# Nanobody substitutions against a Streptomyces DUF2267 protein

The binder covers a largely helical patch on a DUF2267 domain-containing protein from Streptomyces. Here valine, alanine and leucine side chains lie beside a glutamine, acidic residues and stretches of loop.

Target sequence: MYDQPRPNRATPAMTFDQMLERVRYEGAYPTRERAEAAVRTVLAALGRQLTGDERVDLAQCLPVEAALTLTAQIPDTQHLTGWGFVKDLAARTGVSPAVARWDTGAVLAVVTRLAGPDLLARILRRLPGGYALLFGQAELRRPEPAAA

Starting nanobody: EVQLVESGGRLVRTGGSLRLSCAASGYTSRIALDGWFRQAPGKEREVVAAIIPNSDNAWYADSVKGRFTISRDNAKNTVYLQMNSLKPEDTAVYYCARARYFPISLSDAGEWDYWGQGTQVTVSS

This is the structural model for those sequences.
């Protein structure tokens, strides 16, 4: 059986500033500071849900500041669905669910590229239902009949 | 069981360069982060640089950005600190450290699991 014995090497090394600029583009944020707030809040929320080797492997794909944000969290004992994740993020940050959903999508689009497909598949298997859409996989990987 | 040994510290002139090495021996568990700290006389130990193994993702304190470079030779299980454009305020005992898990804060020395004994760097005027 052949597997990938090491982190996704297709993802080049990235500084935190480079990650913020990519997220700024994905979220159409007007400032670096707004993109940074989105990154920090979404990664903290993900760190409250993701555990095990997948959490560690994801952290190793991220810039140092982002990795620390993800891993600084104490994982919750209750695992949220994807929609629960968005609602919880909105509640904690005092924004609407629409803003929380937008921030989640922008940040997780960049995380998806950094993680690569194999690690992302592992992450999605660790999480309850509903996270594939947040990582953008529902539009590319769901068998949607409407596209036929 | 893991022992870290720093080497390369010495006296250098202002503007000079120096390369520190940190070799690990003994059983090596999975490491989340390698780092360099320094402690000047009468000051708190401070983190200078950190690097995630198996990637080039590195962090630097503002006081050393652009002058210091952390790197790692995975085959030798050795971490390096290249220090250029040295200043008298860089004078300190330099310690390498390793954390099995990502710390909450890089500056929290208590979250780093393995430490070397230190190597003295002195930068003269």
């Amino acid at each position: 059986m052949y597997d990938q014995p090491r982190p996704n090497r297709a993802t080049p090394a990235m500084t935190f500033d480079q990650m913020l600029e990519r997220v700024r583009y994905e979220g159409a944020y007007p400032t670096r500071e707004r993109a940074e707030a989105a990154v920090r809040t979404v990664l903290a929320a993900l760190g409250r849900q993701l555990t095990g080797d997948e959490r560690v492997d994801l952290a190793q794909c991220l810039p140092v500041e982002a990795a620390l944000t993800l891993t600084a969290q104490i994982p919750d004992t209750q695992h949220l669905t994807g929609w629960g994740f968005v609602k919880d993020l909105a509640a904690r940050t005092g924004v609407s669910p629409a803003v929380a959903r937008w921030d989640t999508g922008a940040v997780l689009a960049v995380v998806t590229r950094l993680a690569g497909p194999d690690l992302l598949a592992r992450i999605l298997r660790r999480l309850p239902g509903g996270y594939a859409l947040l990582f953008g996989q529902a539009e590319l990987r769901r068998p949607e009949p409407a596209a036929a | 069981e893991v022992q870290l040994v720093e080497s390369g510290g010495r006296l250098v002139r202002t503007g000079g360069s120096l390369r520190l090495s940190c070799a690990a021996s003994g059983y090596t568990s999975r490491i989340a982060l390698d780092g360099w700290f320094r402690q000047a006389p009468g000051k708190e130990r401070e983190v200078v640089a950190a690097i995630i193994p198996n990637s080039d993702n590195a962090w630097y304190a503002d006081s050393v950005k652009g002058r210091f470079t952390i790197s790692r030779d995975n085959a030798k299980n050795t971490v390096y600190l290249q220090m250029n454009s040295l200043k008298p305020e860089d004078t300190a005992v330099y310690y390498c450290a390793r954390a099995r898990y990502f710390p909450i804060s890089l500056s929290d020395a208590g979250e780093w699991d393995y430490w070397g004994q230190g190597t003295q760097v002195t930068v003269s005027s």

Numbering runs sequentially along each chain, not by an antibody scheme. All structures and binding outcomes here are computed, not measured. Each mutant is built from and compared with the parent, the best design so far.

## F102→W

Binder F102, in CDR3, rests against target A59, A67, L68 and T71. Basically, F102→W pushes predicted binding sharply downward. No reliable binding pose emerges, perhaps because the indole is too large for the site.

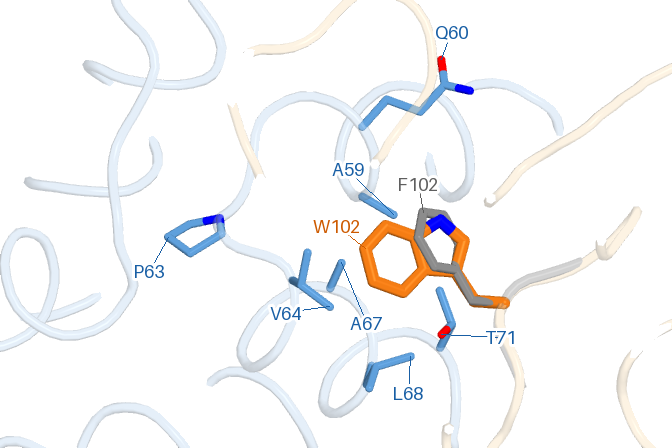
F102→W laid onto the parent's pose, with the old side chain gray, the new one orange, and target residues including A59, A67, L68 and T71 blue. In every panel, a dashed line is a polar contact in that particular model; a bond that most other predictions lack is treated as absent in the text.

## A32→L

Binder A32, in CDR1, only grazes target Q60. A32→L is favorable for predicted binding and is carried forward. Leucine meets target V56 and Q60, probably filling space that alanine leaves empty.

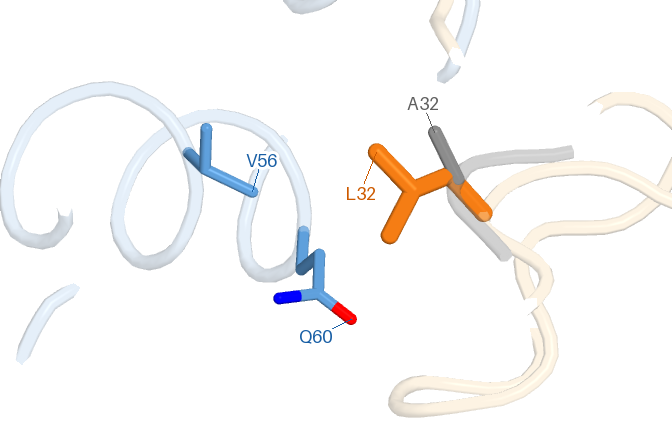
A32→L beside target V56 and Q60.

## I52→Y

Binder I52, in CDR2, sits against target Q60 and V64. In terms of binding, I52→Y is expected to make the nanobody far inferior to the parent. The mutant cannot be placed with confidence, suggesting that the ring does not fit.

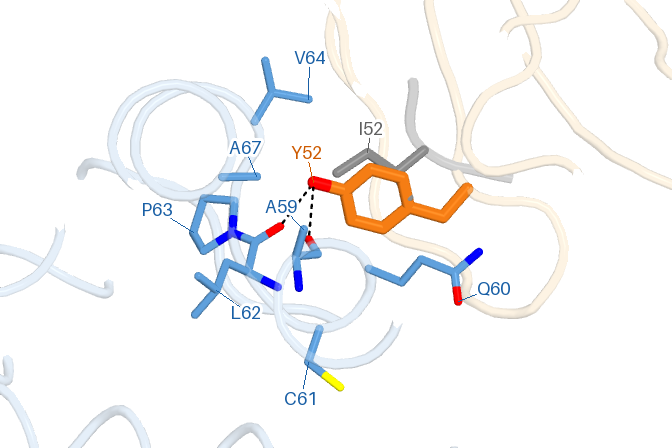
I52→Y with target Q60, V64 and their neighbors.

## Y101→K

Here Y101→K is examined, at a CDR3 position with no persistent target contact. Predicted binding is enhanced, and this mutant becomes the parent. Lysine has no steady partner either, but binder R30 gains a hydrogen bond to target Q60. The benefit may be indirect, as contacts at position 101 do not explain it.

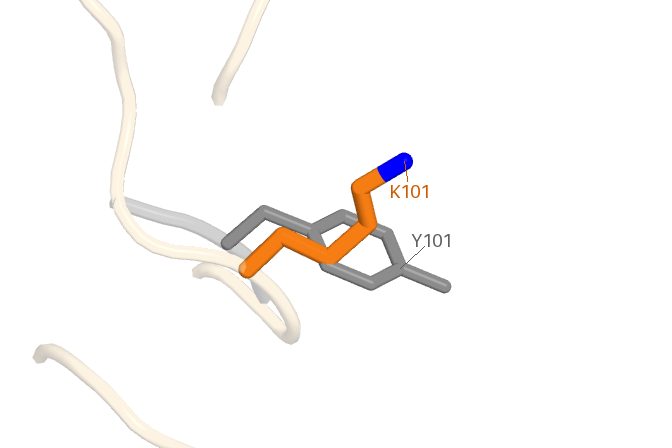
Y101→K, with no target residue near enough to draw.

## S55→P

Binder S55, in CDR2, hydrogen-bonds to the backbone of target Q60. The modelled interaction of the S55→P mutant loses strength against the parent. Proline touches target A13 instead, and binder N54 stops packing against target Q60. Proline cannot donate a hydrogen bond, which likely contributes.

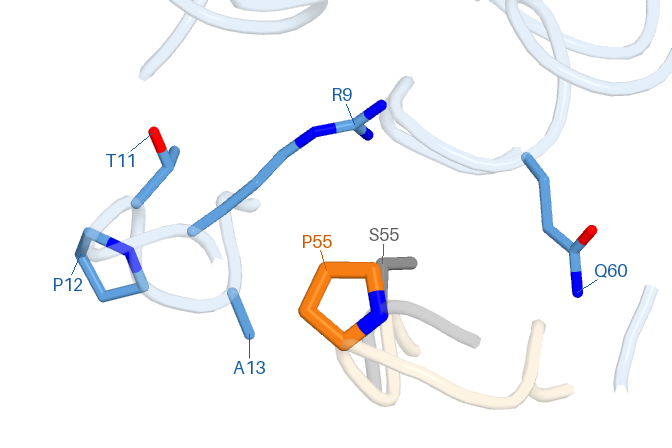
S55→P near target A13 and Q60.

## L32→T

Binder L32 lies against target V56 and Q60. Basically, L32→T pushes computed binding downward. Threonine only brushes those residues, and a new hydrogen bond from binder N54 to target Q60 apparently fails to offset the lost packing.

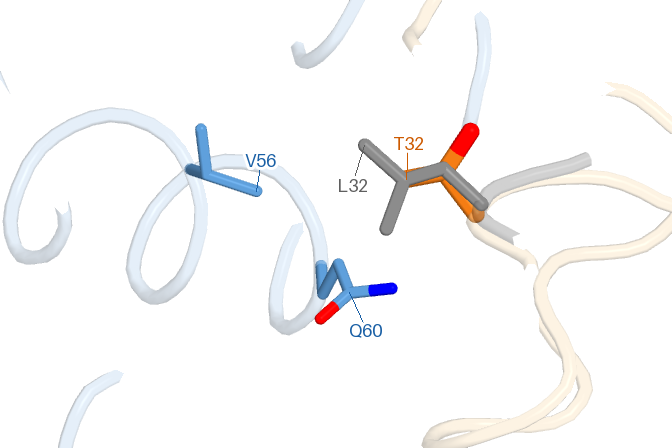
L32→T beside target V56 and Q60.

## N54→Q

Binder N54, in CDR2, leans on target Q60. N54→Q is predicted to be favorable for binding and joins the parent. Glutamine touches the same residue, so the contacts leave the gain unexplained, though a longer side chain might settle more comfortably.

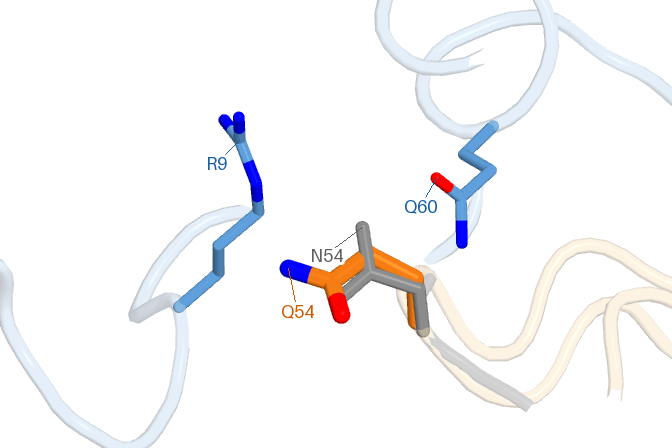
N54→Q near target R9 and Q60.

## I52→M

Binder I52 contacts target Q60 and V64. In terms of modelled binding, I52→M makes the nanobody far inferior to the parent. Methionine keeps those partners, but binder L32 loses its packing against target Q60. A flexible chain may not reproduce isoleucine's compact, branched shape.

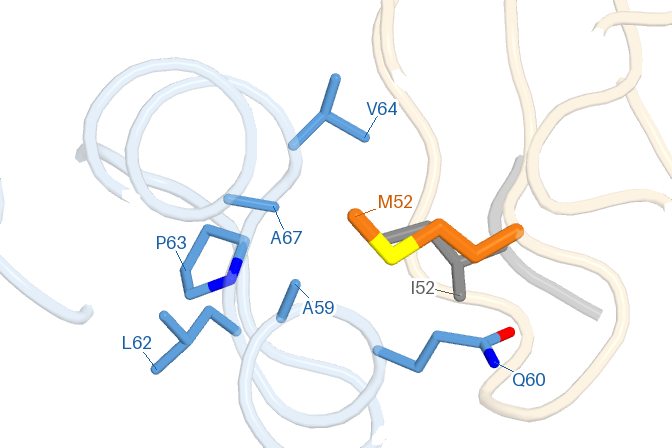
I52→M with target Q60, V64 and nearby residues.

## N57→Y

Here N57→Y is examined. Binder N57, in CDR2, hydrogen-bonds to the target backbone at M14, C61 and L62 and touches M14 and P63. Predicted binding is greatly diminished by the substitution. The pose shifts, and tyrosine lies against target M14, L62 and P63, keeping only the hydrogen bond to M14. Asparagine's small amide, both donor and acceptor, probably suits this backbone better.

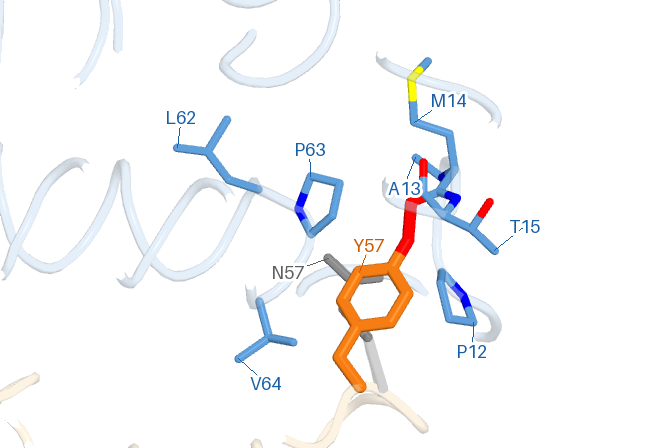
N57→Y near target M14, L62 and P63.

## W59→I

Binder W59, in CDR2, covers target V64 and E65. The computed interaction of the W59→I mutant loses much strength against the parent. Isoleucine reaches the same residues, but presumably buries less of their surface than the broad indole does.

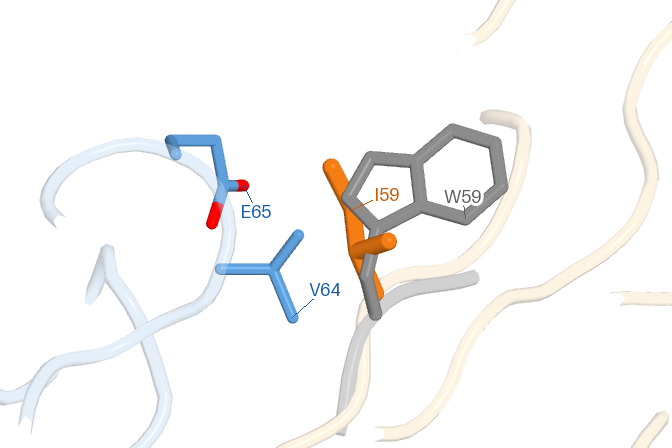
W59→I beside target V64 and E65.

## F102→Q

In the current parent, binder F102 touches target A59, Q60, A67, L68 and T71. Basically, F102→Q pushes predicted binding far downward. The pose becomes uncertain, and a polar amide is probably a poor match for this mostly nonpolar patch.

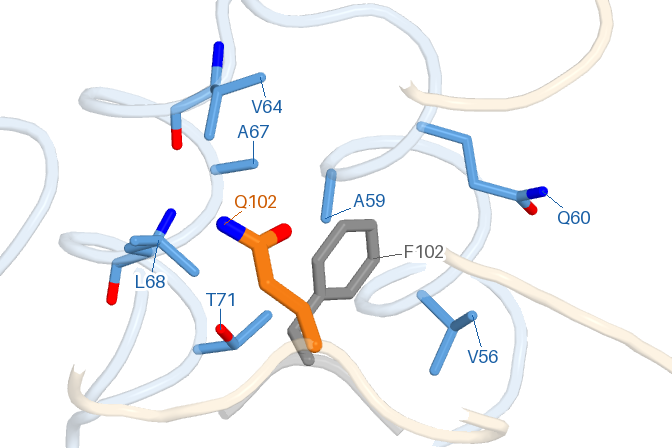
F102→Q laid onto the parent's pose, near target A59, A67, L68 and T71.

## L32→G

Binder L32 spans target V56 and Q60. L32→G is strongly unfavorable for modelled binding. No dependable pose results. Glycine removes the side chain and may also loosen CDR1.

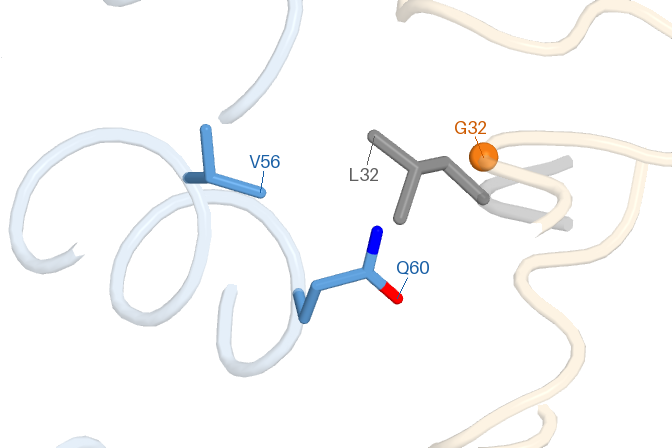
L32→G beside target V56 and Q60.

## P103→F

Binder P103, in CDR3, rests on target L68. In terms of binding, P103→F is expected to leave the nanobody far inferior to the parent. Its placement is unresolved, possibly because phenylalanine adds bulk while removing proline's restraint on the loop.

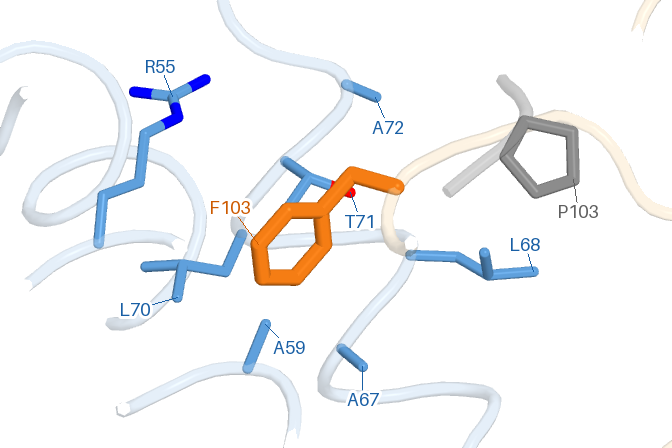
P103→F laid onto the parent's pose, near target A67, L68 and T71.

## F102→L

Here F102→L is examined, replacing the binder ring that meets target A59, Q60, A67, L68 and T71. Computed binding is severely diminished. The mutant finds no convincing pose, which suggests that hydrophobicity is insufficient without the phenyl ring's size and shape.

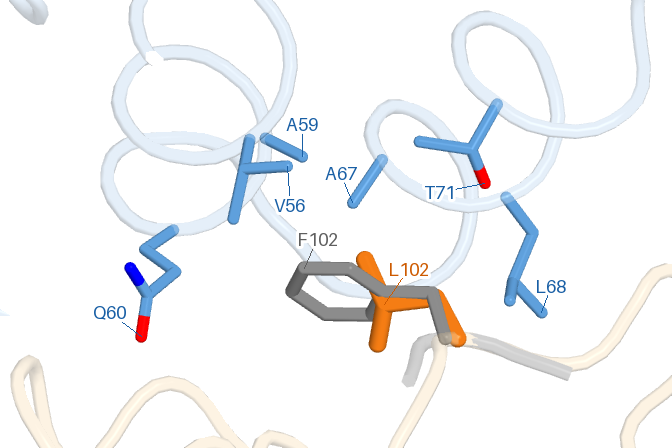
F102→L among target A59, A67, L68 and T71.

## S55→T

Binder S55 makes a hydrogen bond with the target backbone at Q60. The predicted interaction of the S55→T mutant roughly keeps the strength of the parent, which stays unchanged. Threonine preserves the bond, probably because it also carries a hydroxyl.

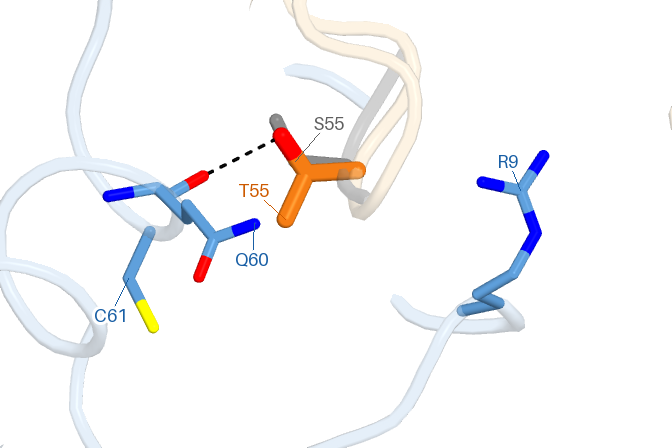
S55→T near target R9, Q60 and C61.

## I52→H

Binder I52 nestles against target Q60 and V64. Basically, I52→H pushes modelled binding steeply downward. No trustworthy pose appears, and a flat, polar ring seems a poor replacement for a branched hydrocarbon.

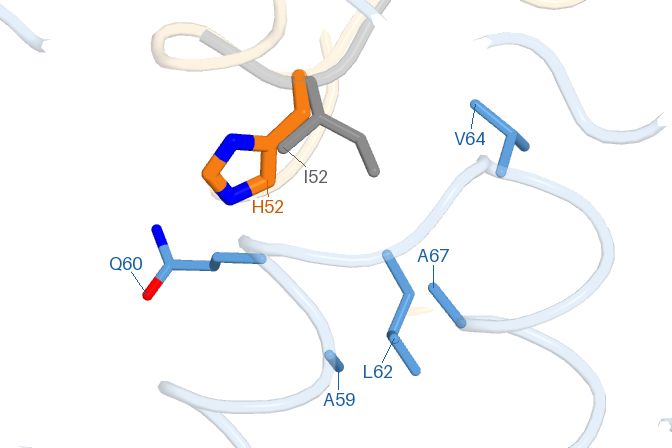
I52→H laid onto the parent's pose, near target Q60 and V64.

## L106→F

Binder L106, in CDR3, contacts target V64 and L68. L106→F is highly unfavorable for predicted binding. Phenylalanine retains those partners, so the contacts give no clear cause, although its rigid ring may fit awkwardly.

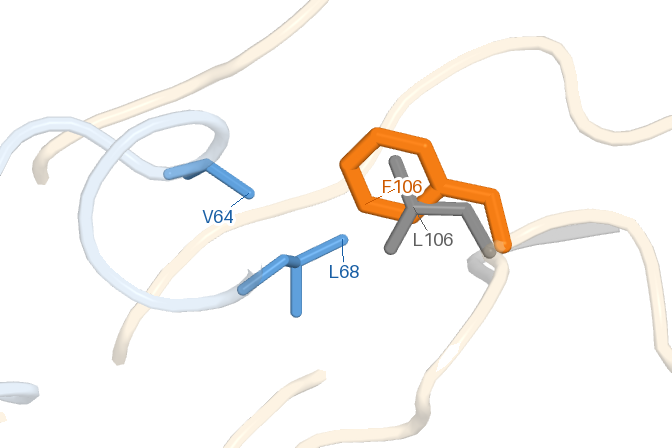
L106→F beside target V64 and L68.

## I52→R

Binder I52 abuts target Q60 and V64. In terms of computed binding, I52→R makes the nanobody far inferior to the parent. The complex has no reliable arrangement, plausibly because a long, charged side chain is costly to bury here.

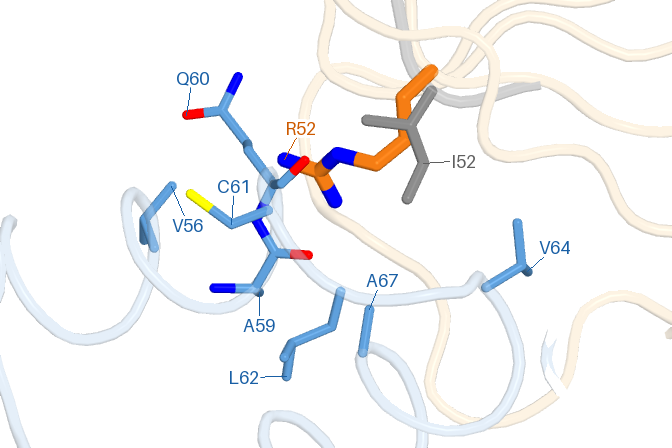
I52→R laid onto the parent's pose, near target Q60 and V64.

## What this target wants from a binder

The best design in the series carries A32→L/N54→Q/Y101→K. It has a confidently modelled interface and is predicted to bind far better than the start.

Final sequence: EVQLVESGGRLVRTGGSLRLSCAASGYTSRILLDGWFRQAPGKEREVVAAIIPQSDNAWYADSVKGRFTISRDNAKNTVYLQMNSLKPEDTAVYYCARARKFPISLSDAGEWDYWGQGTQVTVSS

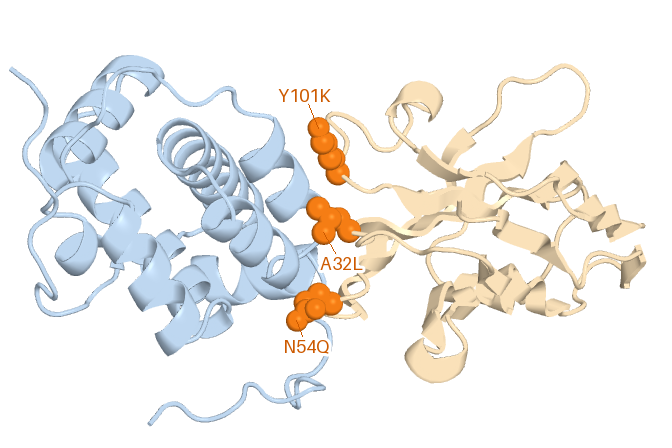
The whole final complex, with the target pale blue, the binder pale orange and the A32→L/N54→Q/Y101→K side chains as orange spheres.

The predictions favor closely fitted hydrophobic side chains over the target's helical surface. Binder F102 covers the patch around target A59, A67, L68 and T71, while binder I52, W59, P103 and L106 gather around target V64 and L68. Every replacement tried at these positions fares much worse, even hydrophobic ones, so shape appears to matter alongside chemistry. At binder position 32, leucine reaches target V56 and Q60 and is preferred to the shorter residues tried.

Polar groups complete the modelled interface. Binder N57 offers a small amide to the target backbone, and serine or threonine serves at position 55. Binder R30 forms a salt bridge with target D57 and a hydrogen bond with target Q60, though no mutant tests it. Glutamine at binder position 54 and lysine at 101 are favored for less certain reasons.

The predictions argue against adding bulk to positions that already fit, shrinking side chains that cover nonpolar surface, placing polar or charged groups at binder positions 52 and 102, and giving up hydrogen bonds to the target backbone.